# Minibinder variants against a phage head-tail connector protein

The target is the phage gp6-like head-tail connector protein from Bacillaceae.

Target sequence: MASLENVKTLLGIFDTSQDSLLNLYLSRAEKFVKNYCNIDEIPVELDEVIEDIAVYRYRMNGVENVKSESKGSLSETYRESLPDDILAQLNRYRRVKVV

Starting binder sequence: QYPYSAEEADRIIDFLISEVERRAGAKVDYPPYDGNLSDQQREDLIDDLREVLAQVIEAEANQ

A model of the two together, with the target as the first chain:
């Protein structure tokens, strides 16, 4: 199971001030993985990938200031895209689905 | 008999995708297979596609 404590450790956060936000990032990462991989049950091997997605998205929101919040700029819109190595790991668990 | 070469496996994958889409009248979502897939990943994709094709054929037979 993906872990709030692992995400906090990776981010260097040692108090509880961000717990609600980080749990939201974890929940969204889990839903993303289920939809991307076309699966209902997340294999344990993906727990670290879910944590990495949550960390990546948290850092990307913290890196850019609010200057580009309304423009749909490349940096805001595409900051939600994931690194290729994360997607490659998810592709190993991706099932075929008729859409 | 198995495994196929990567090129043979990719041709099988192309055929199976085409058959599923033709019979289902719909698109198929699948992992990219023309990238850096291992032999095992290609085999798993073929197995998934065969299973989906069988399901589509069974659905046609039940019409």
């Amino acid at each position: 199971m993906a872990s709030l404590e692992n995400v906090k450790t990776l981010l260097g956060i040692f108090d509880t001030s961000q717990d609600s936000l980080l749990n939201l990032y974890l929940s969204r990462a889990e839903k993303f993985v289920k939809n991307y991989c076309n699966i209902d049950e997340i294999p344990v091997e993906l727990d670290e990938v879910i944590e990495d997605i949550a960390v990546y998205r948290y850092r990307m929101n913290g890196v850019e200031n609010v200057k580009s919040e309304s423009k749909g700029s490349l940096s805001e819109t595409y900051r939600e895209s994931l690194p290729d190595d994360i997607l490659a790991q998810l592709n190993r668990y991706r099932r075929v689905k008729v859409v | 008999q198995y495994p196929y070469s990567a090129e043979e496996a990719d041709r099988i994958i192309d055929f199976l995708i085409s058959e599923v889409e033709r019979r289902a009248g719909a698109k198929v979502d699948y992992p990219p297979y023309d990238g850096n897939l291992s032999d095992q990943q290609r085999e798993d994709l073929i197995d998934d596609l065969r299973e989906v094709l069988a399901q589509v054929i069974e659905a046609e037979a039940n019409q």

Every structure and binding outcome here comes from prediction, and none has been measured.

## Helix 2 of the binder

If L49R is made, binding to the target is likely to be far poorer than for the starting design, our reference until a variant outranks it. Binder Leu49, in helix 2, rests against target Val96. With arginine there, the binder cannot be placed reliably on the target, plausibly because a long, charged side chain is a poor partner for nonpolar valine. Leu49 stays.

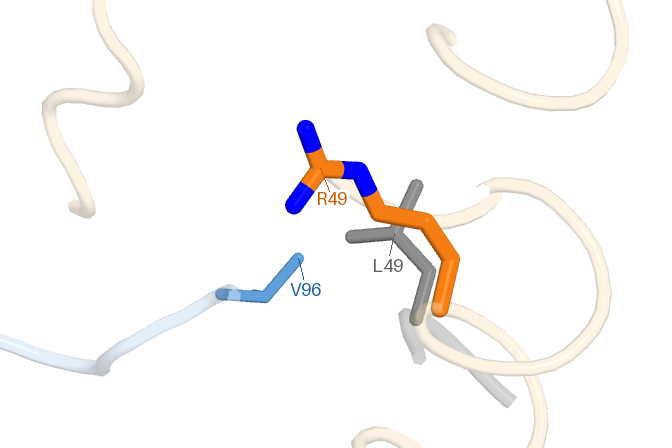
L49R beside target Val96, with the variant laid onto the reference pose, the old side chain in gray, the new one in orange and the target in blue. Dashes in these pictures mark polar contacts in a single prediction; the text counts only contacts that most of the models share.

Following E51S, the target is predicted to be bound about as well as by the reference. Binder Glu51, also in helix 2, only grazes target Arg95, and serine makes no consistent contact. Opposite charges at such a marginal contact seem to contribute little. The reference keeps Glu51.

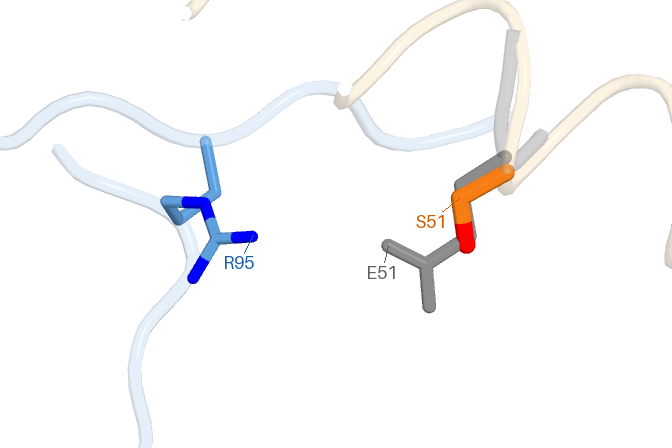
E51S with target Arg95.

## The binder's strand, its flanking loops and helix 2

K27E with P31R, set against the reference, gives a large predicted advantage to the reference. Binder Lys27, in strand 1, forms a backbone hydrogen bond with target Val99, while Pro31, in the following loop, lies against target Arg94. The variant has no dependable pose. Glutamate could still make the backbone bond, whereas Arg31 would bring like charges together, but this pair cannot tell us which mutation is responsible. Neither is kept.

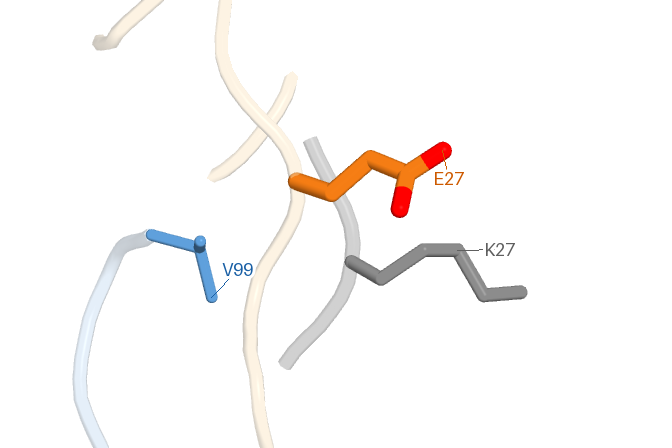
K27E with target Val99.

D48Q is predicted to destabilize the complex. In helix 2, binder Asp48 forms a salt bridge with target Arg95 and leans on Val96. Glutamine is longer and neutral, so it cannot pair charges, and the variant's placement is uncertain. Either the charge or the compact shape of aspartate may matter, and Asp48 is retained.

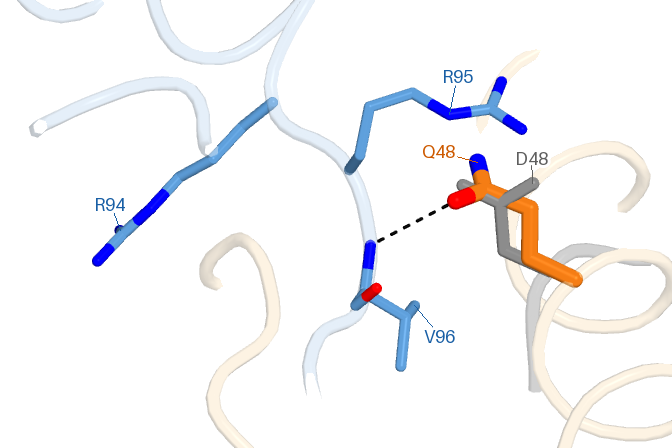
D48Q with target Arg94, Arg95 and Val96.

After V28Q, modelled binding deteriorates sharply. Binder Val28 sits in strand 1 and only brushes target Val96, Lys97 and Val98, so its contacts hardly explain the loss, and the variant offers no reliable pose to inspect. One possibility is that a compact, nonpolar side chain helps seat the strand against the rest of the binder. Val28 stays.

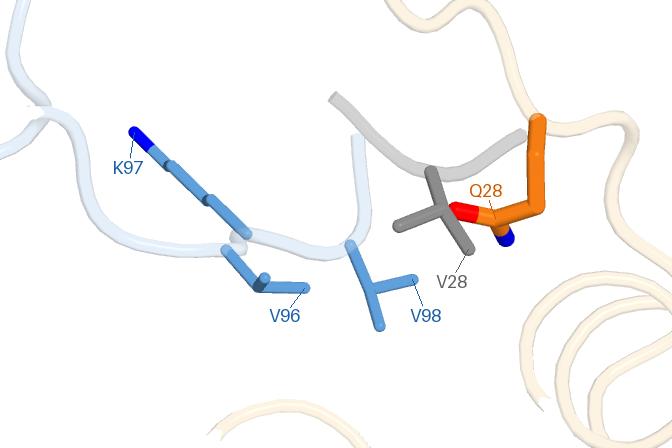
V28Q laid onto the reference pose, with target Val96, Lys97 and Val98.

Assuming the binder acquires A26M, the complex is expected to be less stable. Binder Ala26 lies in the loop just before the strand, in light contact with target Val98 and Val99. Methionine leaves the binding mode unresolved, perhaps because its extra bulk disturbs the approach to the end of the target chain. The mutation is set aside.

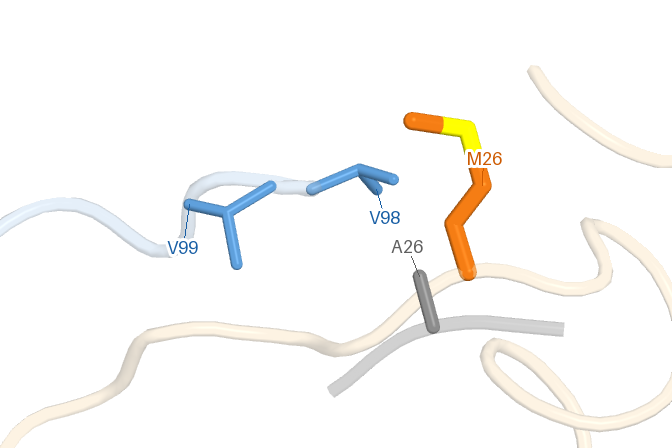
A26M with target Val98 and Val99.

If P31Q is made, binding is likely to be much poorer. Binder Pro31 presents its ring to target Arg94, and without it no convincing complex emerges. Proline both restricts the backbone and supplies a compact nonpolar surface, and glutamine probably replaces neither function. Since even a neutral substitution fares badly, charge repulsion is not needed to explain the earlier variant containing P31R. Pro31 remains.

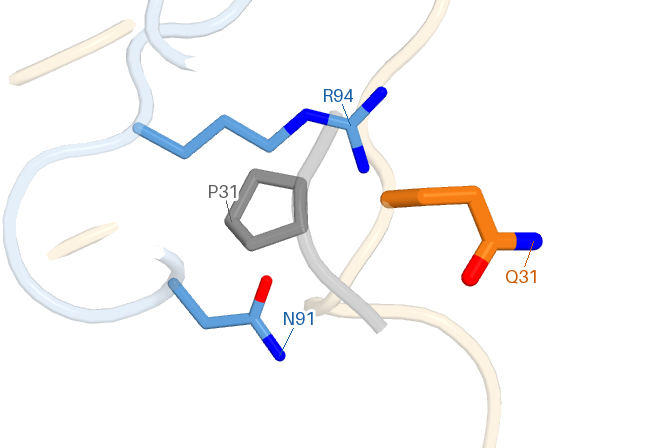
P31Q with target Asn91 and Arg94.

Following D29S and P31I together, the target is predicted to be bound far worse than by the reference. Binder Asp29, in strand 1, has a hydrogen bond to target Asn38, a salt bridge with Arg94 and a backbone pairing with Lys97. Serine cannot form that salt bridge, and isoleucine, though nonpolar, lacks the ring that meets Arg94. The variant cannot be positioned with confidence, either mutation could contribute, and both are dropped.

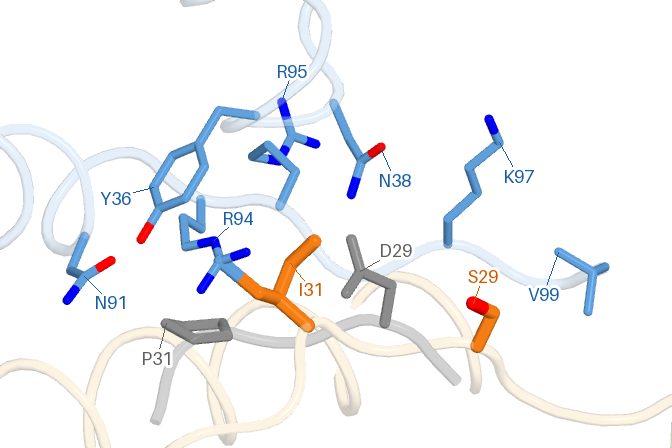
D29S and P31I with target Tyr36, Asn38, Asn91, Arg94, Arg95, Lys97 and Val99.

D29V with Q41E, set against the reference, gives the predicted advantage to the variant. Binder Val29 keeps the backbone pairing with target Lys97, hydrogen-bonds to Asn38 through its backbone, and exchanges the Arg94 salt bridge for packing against Val99. In helix 2, binder Gln41 skims target Arg92, and Glu41 skims Arg94 instead.

The wider interface shifts too. Binder Pro31 gains contact with target Asn38 and Arg95, and Pro32 moves from target Asn91 to Tyr36. Binder Asp48 loses its salt bridge with target Arg95, and binder Val52 leaves target Val96. Valine's preference for strands and its nonpolar partner offer a plausible explanation, although neither mutation is tested alone. Both are carried into the new reference.

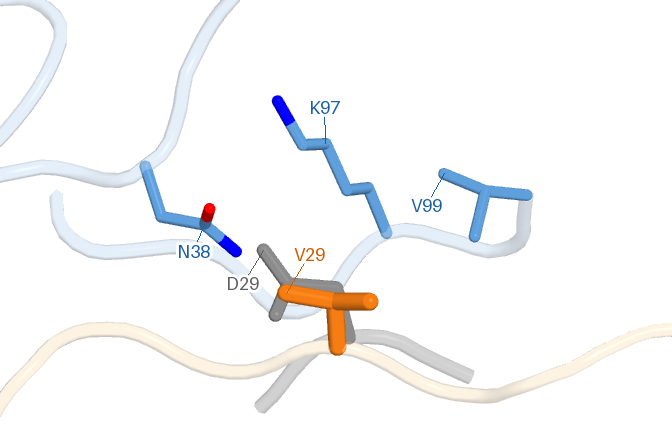
D29V with target Asn38, Lys97 and Val99, the previous binder laid onto the new pose.

A26D with D34L is predicted to destabilize the complex severely. Both positions lie in binder loops: Ala26 lightly touches target Val98 and Val99, and Asp34 has no lasting target contact. No trustworthy pose results. A carboxylate beside two valines may be unfavorable, or losing Asp34 may alter the binder's own loop. The reference is unchanged.

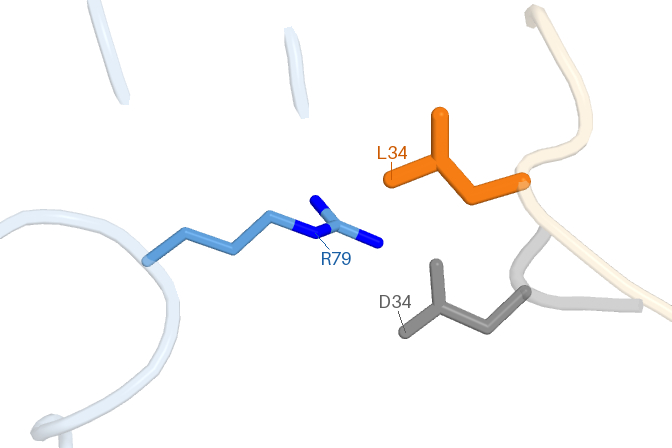
D34L with target Arg79, the variant laid onto the reference pose.

## Around the target's Val96 and terminal strand

After L49F, computed binding deteriorates greatly. Binder Leu49 still packs against target Val96 in the reference, whereas the phenylalanine variant has no well-defined placement. Taken with L49R, this suggests that being nonpolar is not enough: the site seems to need leucine's size and shape, which a broad, flat ring does not reproduce. Leu49 is kept.

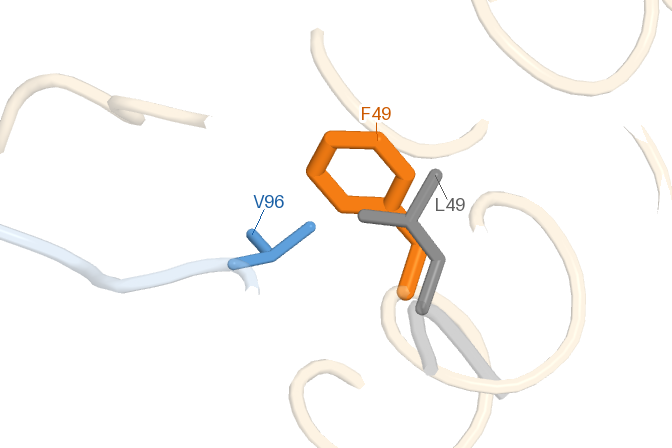
L49F with target Val96.

Assuming the binder acquires A26V and V28S, the complex is expected to be much less stable. Binder Ala26 just reaches target Val98 and Val99, and binder Val28 just reaches Val96 and Lys97. These faint contacts explain little, and the variant's pose is unreliable. Added bulk at 26 and polarity at 28 echo A26M and V28Q, so both may contribute. Neither is adopted.

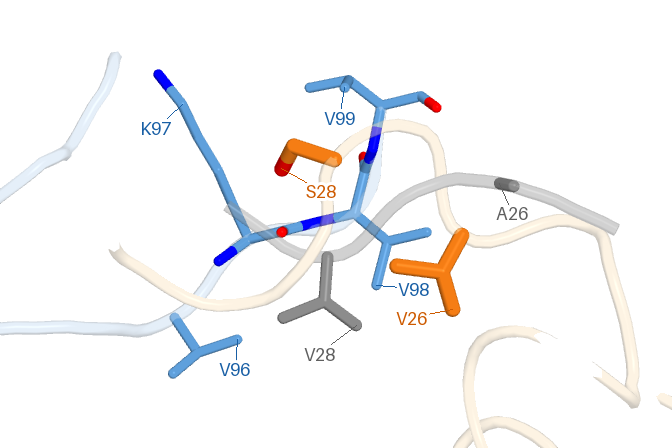
A26V and V28S laid onto the reference pose, with target Val96, Lys97, Val98 and Val99.

If V28A and Y30R are made, binding is likely to be comparable. Binder Ala28 grazes target Val96 and Lys97 as valine does, and in the loop, Arg30 grazes target Asn38 and Val96 as tyrosine does. Unless the two mutations offset each other, position 28 accepts a small nonpolar residue more readily than a polar one, and the ring of Tyr30 adds little. The reference stands.

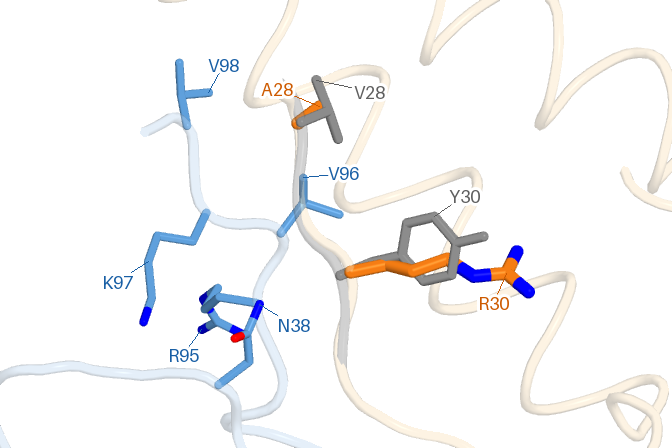
V28A and Y30R with target Asn38, Arg95, Val96, Lys97 and Val98.

## From the binder's strand into the following loop

Following V29D and P31S, the target is predicted to be bound far worse than by the reference. Binder Val29 makes backbone hydrogen bonds with target Asn38 and Lys97 and rests on Val99, while Pro31 nestles among target Cys37, Asn38, Arg94 and Arg95. The variant has no credible pose. Asp29 restores the starting residue, so the proline is a natural suspect, as P31Q also suggests, but the effects are not separated. Both mutations are discarded.

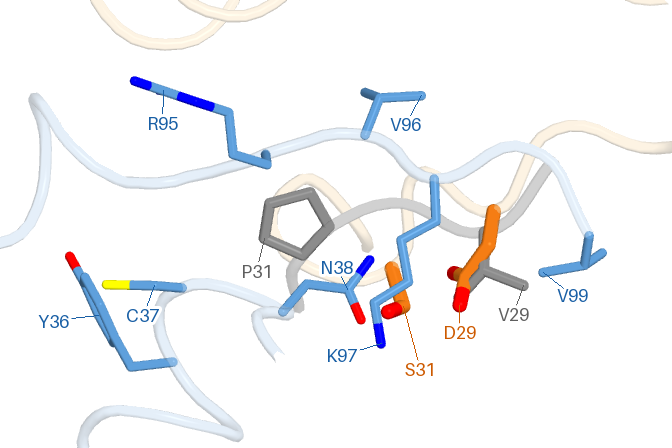
V29D and P31S with target Tyr36, Cys37, Asn38, Arg95, Val96, Lys97 and Val99.

Y30L, set against the reference, gives a large predicted advantage to the variant. Where binder Tyr30 only skirts target Asn38 and Val96, Leu30 packs against Val96, joining binder Asp48 and Leu49 around that side chain. A branched aliphatic residue probably fits this nonpolar spot more closely than the longer, polar-tipped tyrosine or arginine. This variant becomes the reference.

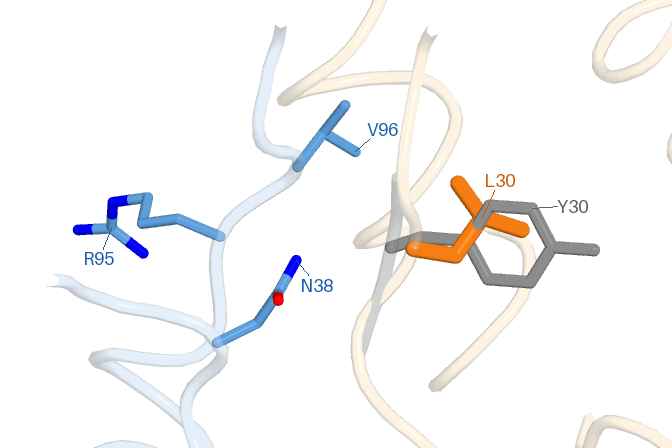
Y30L with target Asn38, Arg95 and Val96.

P32A is predicted to destabilize the complex strongly. Binder Pro32 lies against Asn35 and Tyr36 in a target helix and makes a backbone hydrogen bond to target Arg94. Alanine retains only a glancing contact with Arg94. A new salt bridge between binder Glu41 and target Arg94 does not compensate. The proline ring likely provides packing while holding the backbone in position, and it stays.

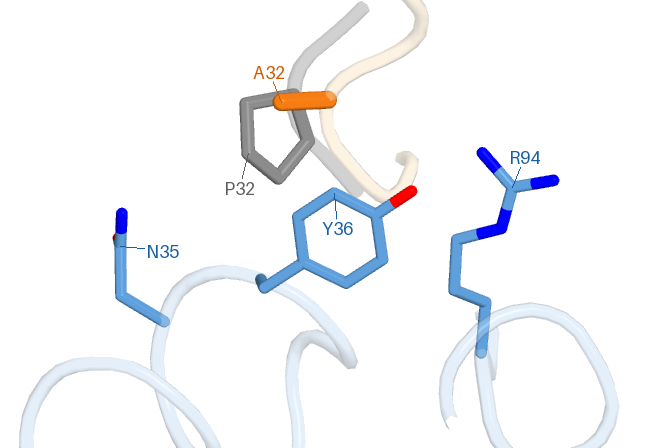
P32A with target Asn35, Tyr36 and Arg94.

## Along the target from Arg94 to Val99

After D48Y, modelled binding deteriorates. In this reference, binder Asp48 packs against target Arg95 and Val96 and hydrogen-bonds to the backbone of Val96. Tyrosine extends the packing to Arg94 but loses that bond. Together with D48Q, this suggests that a short, well-placed carboxylate is worth more here than added surface. Asp48 is retained.

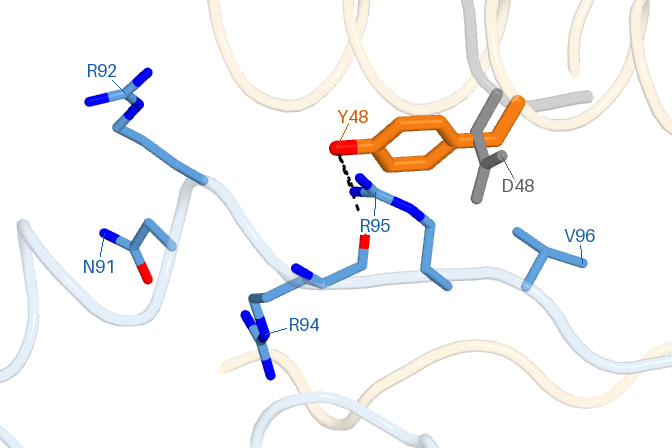
D48Y with target Asn91, Arg92, Arg94, Arg95 and Val96.

Assuming the binder acquires K27E, the complex is expected to be about as stable as before. Binder Glu27 preserves the backbone hydrogen bond with target Val99 and adds packing against it, with no evident benefit. A main-chain interaction would explain why reversing the charge matters so little. This also points to P31R as the likelier problem in the earlier pair, although the background now differs. Lys27 stays.

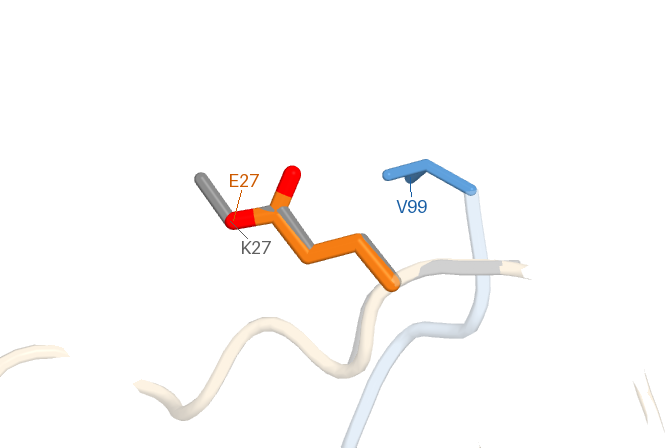
K27E beside target Val99.

## The interface as a whole

The best design in the series carries D29V, Y30L and Q41E. Its interface is predicted with confidence, and its computed binding ranks far above that of the starting design.

Final binder sequence: QYPYSAEEADRIIDFLISEVERRAGAKVVLPPYDGNLSDQEREDLIDDLREVLAQVIEAEANQ

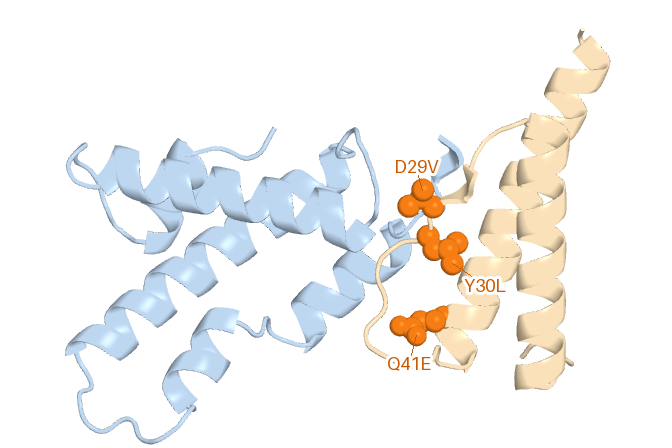
The whole final complex, with the target in pale blue, the binder in pale orange and the side chains that differ from the start as orange spheres.

The predictions favor a binder that pairs a strand with the end of the target chain, through backbone hydrogen bonds from binder positions 27 and 29 to target Val99 and Lys97. Position 27 accepts lysine or glutamate. Valine at 29, introduced together with Glu41, adds nonpolar contact with target Val99.

They also favor close packing around target Val96, with leucines at binder positions 30 and 49 and an aspartate at 48 that hydrogen-bonds to the target backbone. In the binder loop, Pro31 meets target Asn38, Arg94 and Arg95, and Pro32 meets Asn35, Tyr36 and Arg94. Binder Tyr33 also rests on target Arg94, though no variant tests it.

The predictions argue against replacing either of these prolines, placing a charged or aromatic residue at 49, or trading Asp48 for a larger neutral side chain. Binder position 26 appears best kept small and position 28 nonpolar, even though both make only light contact with the target. Despite the arginines and lysine at this site, the modelled preference is for backbone pairing and well-fitted nonpolar side chains more than for salt bridges.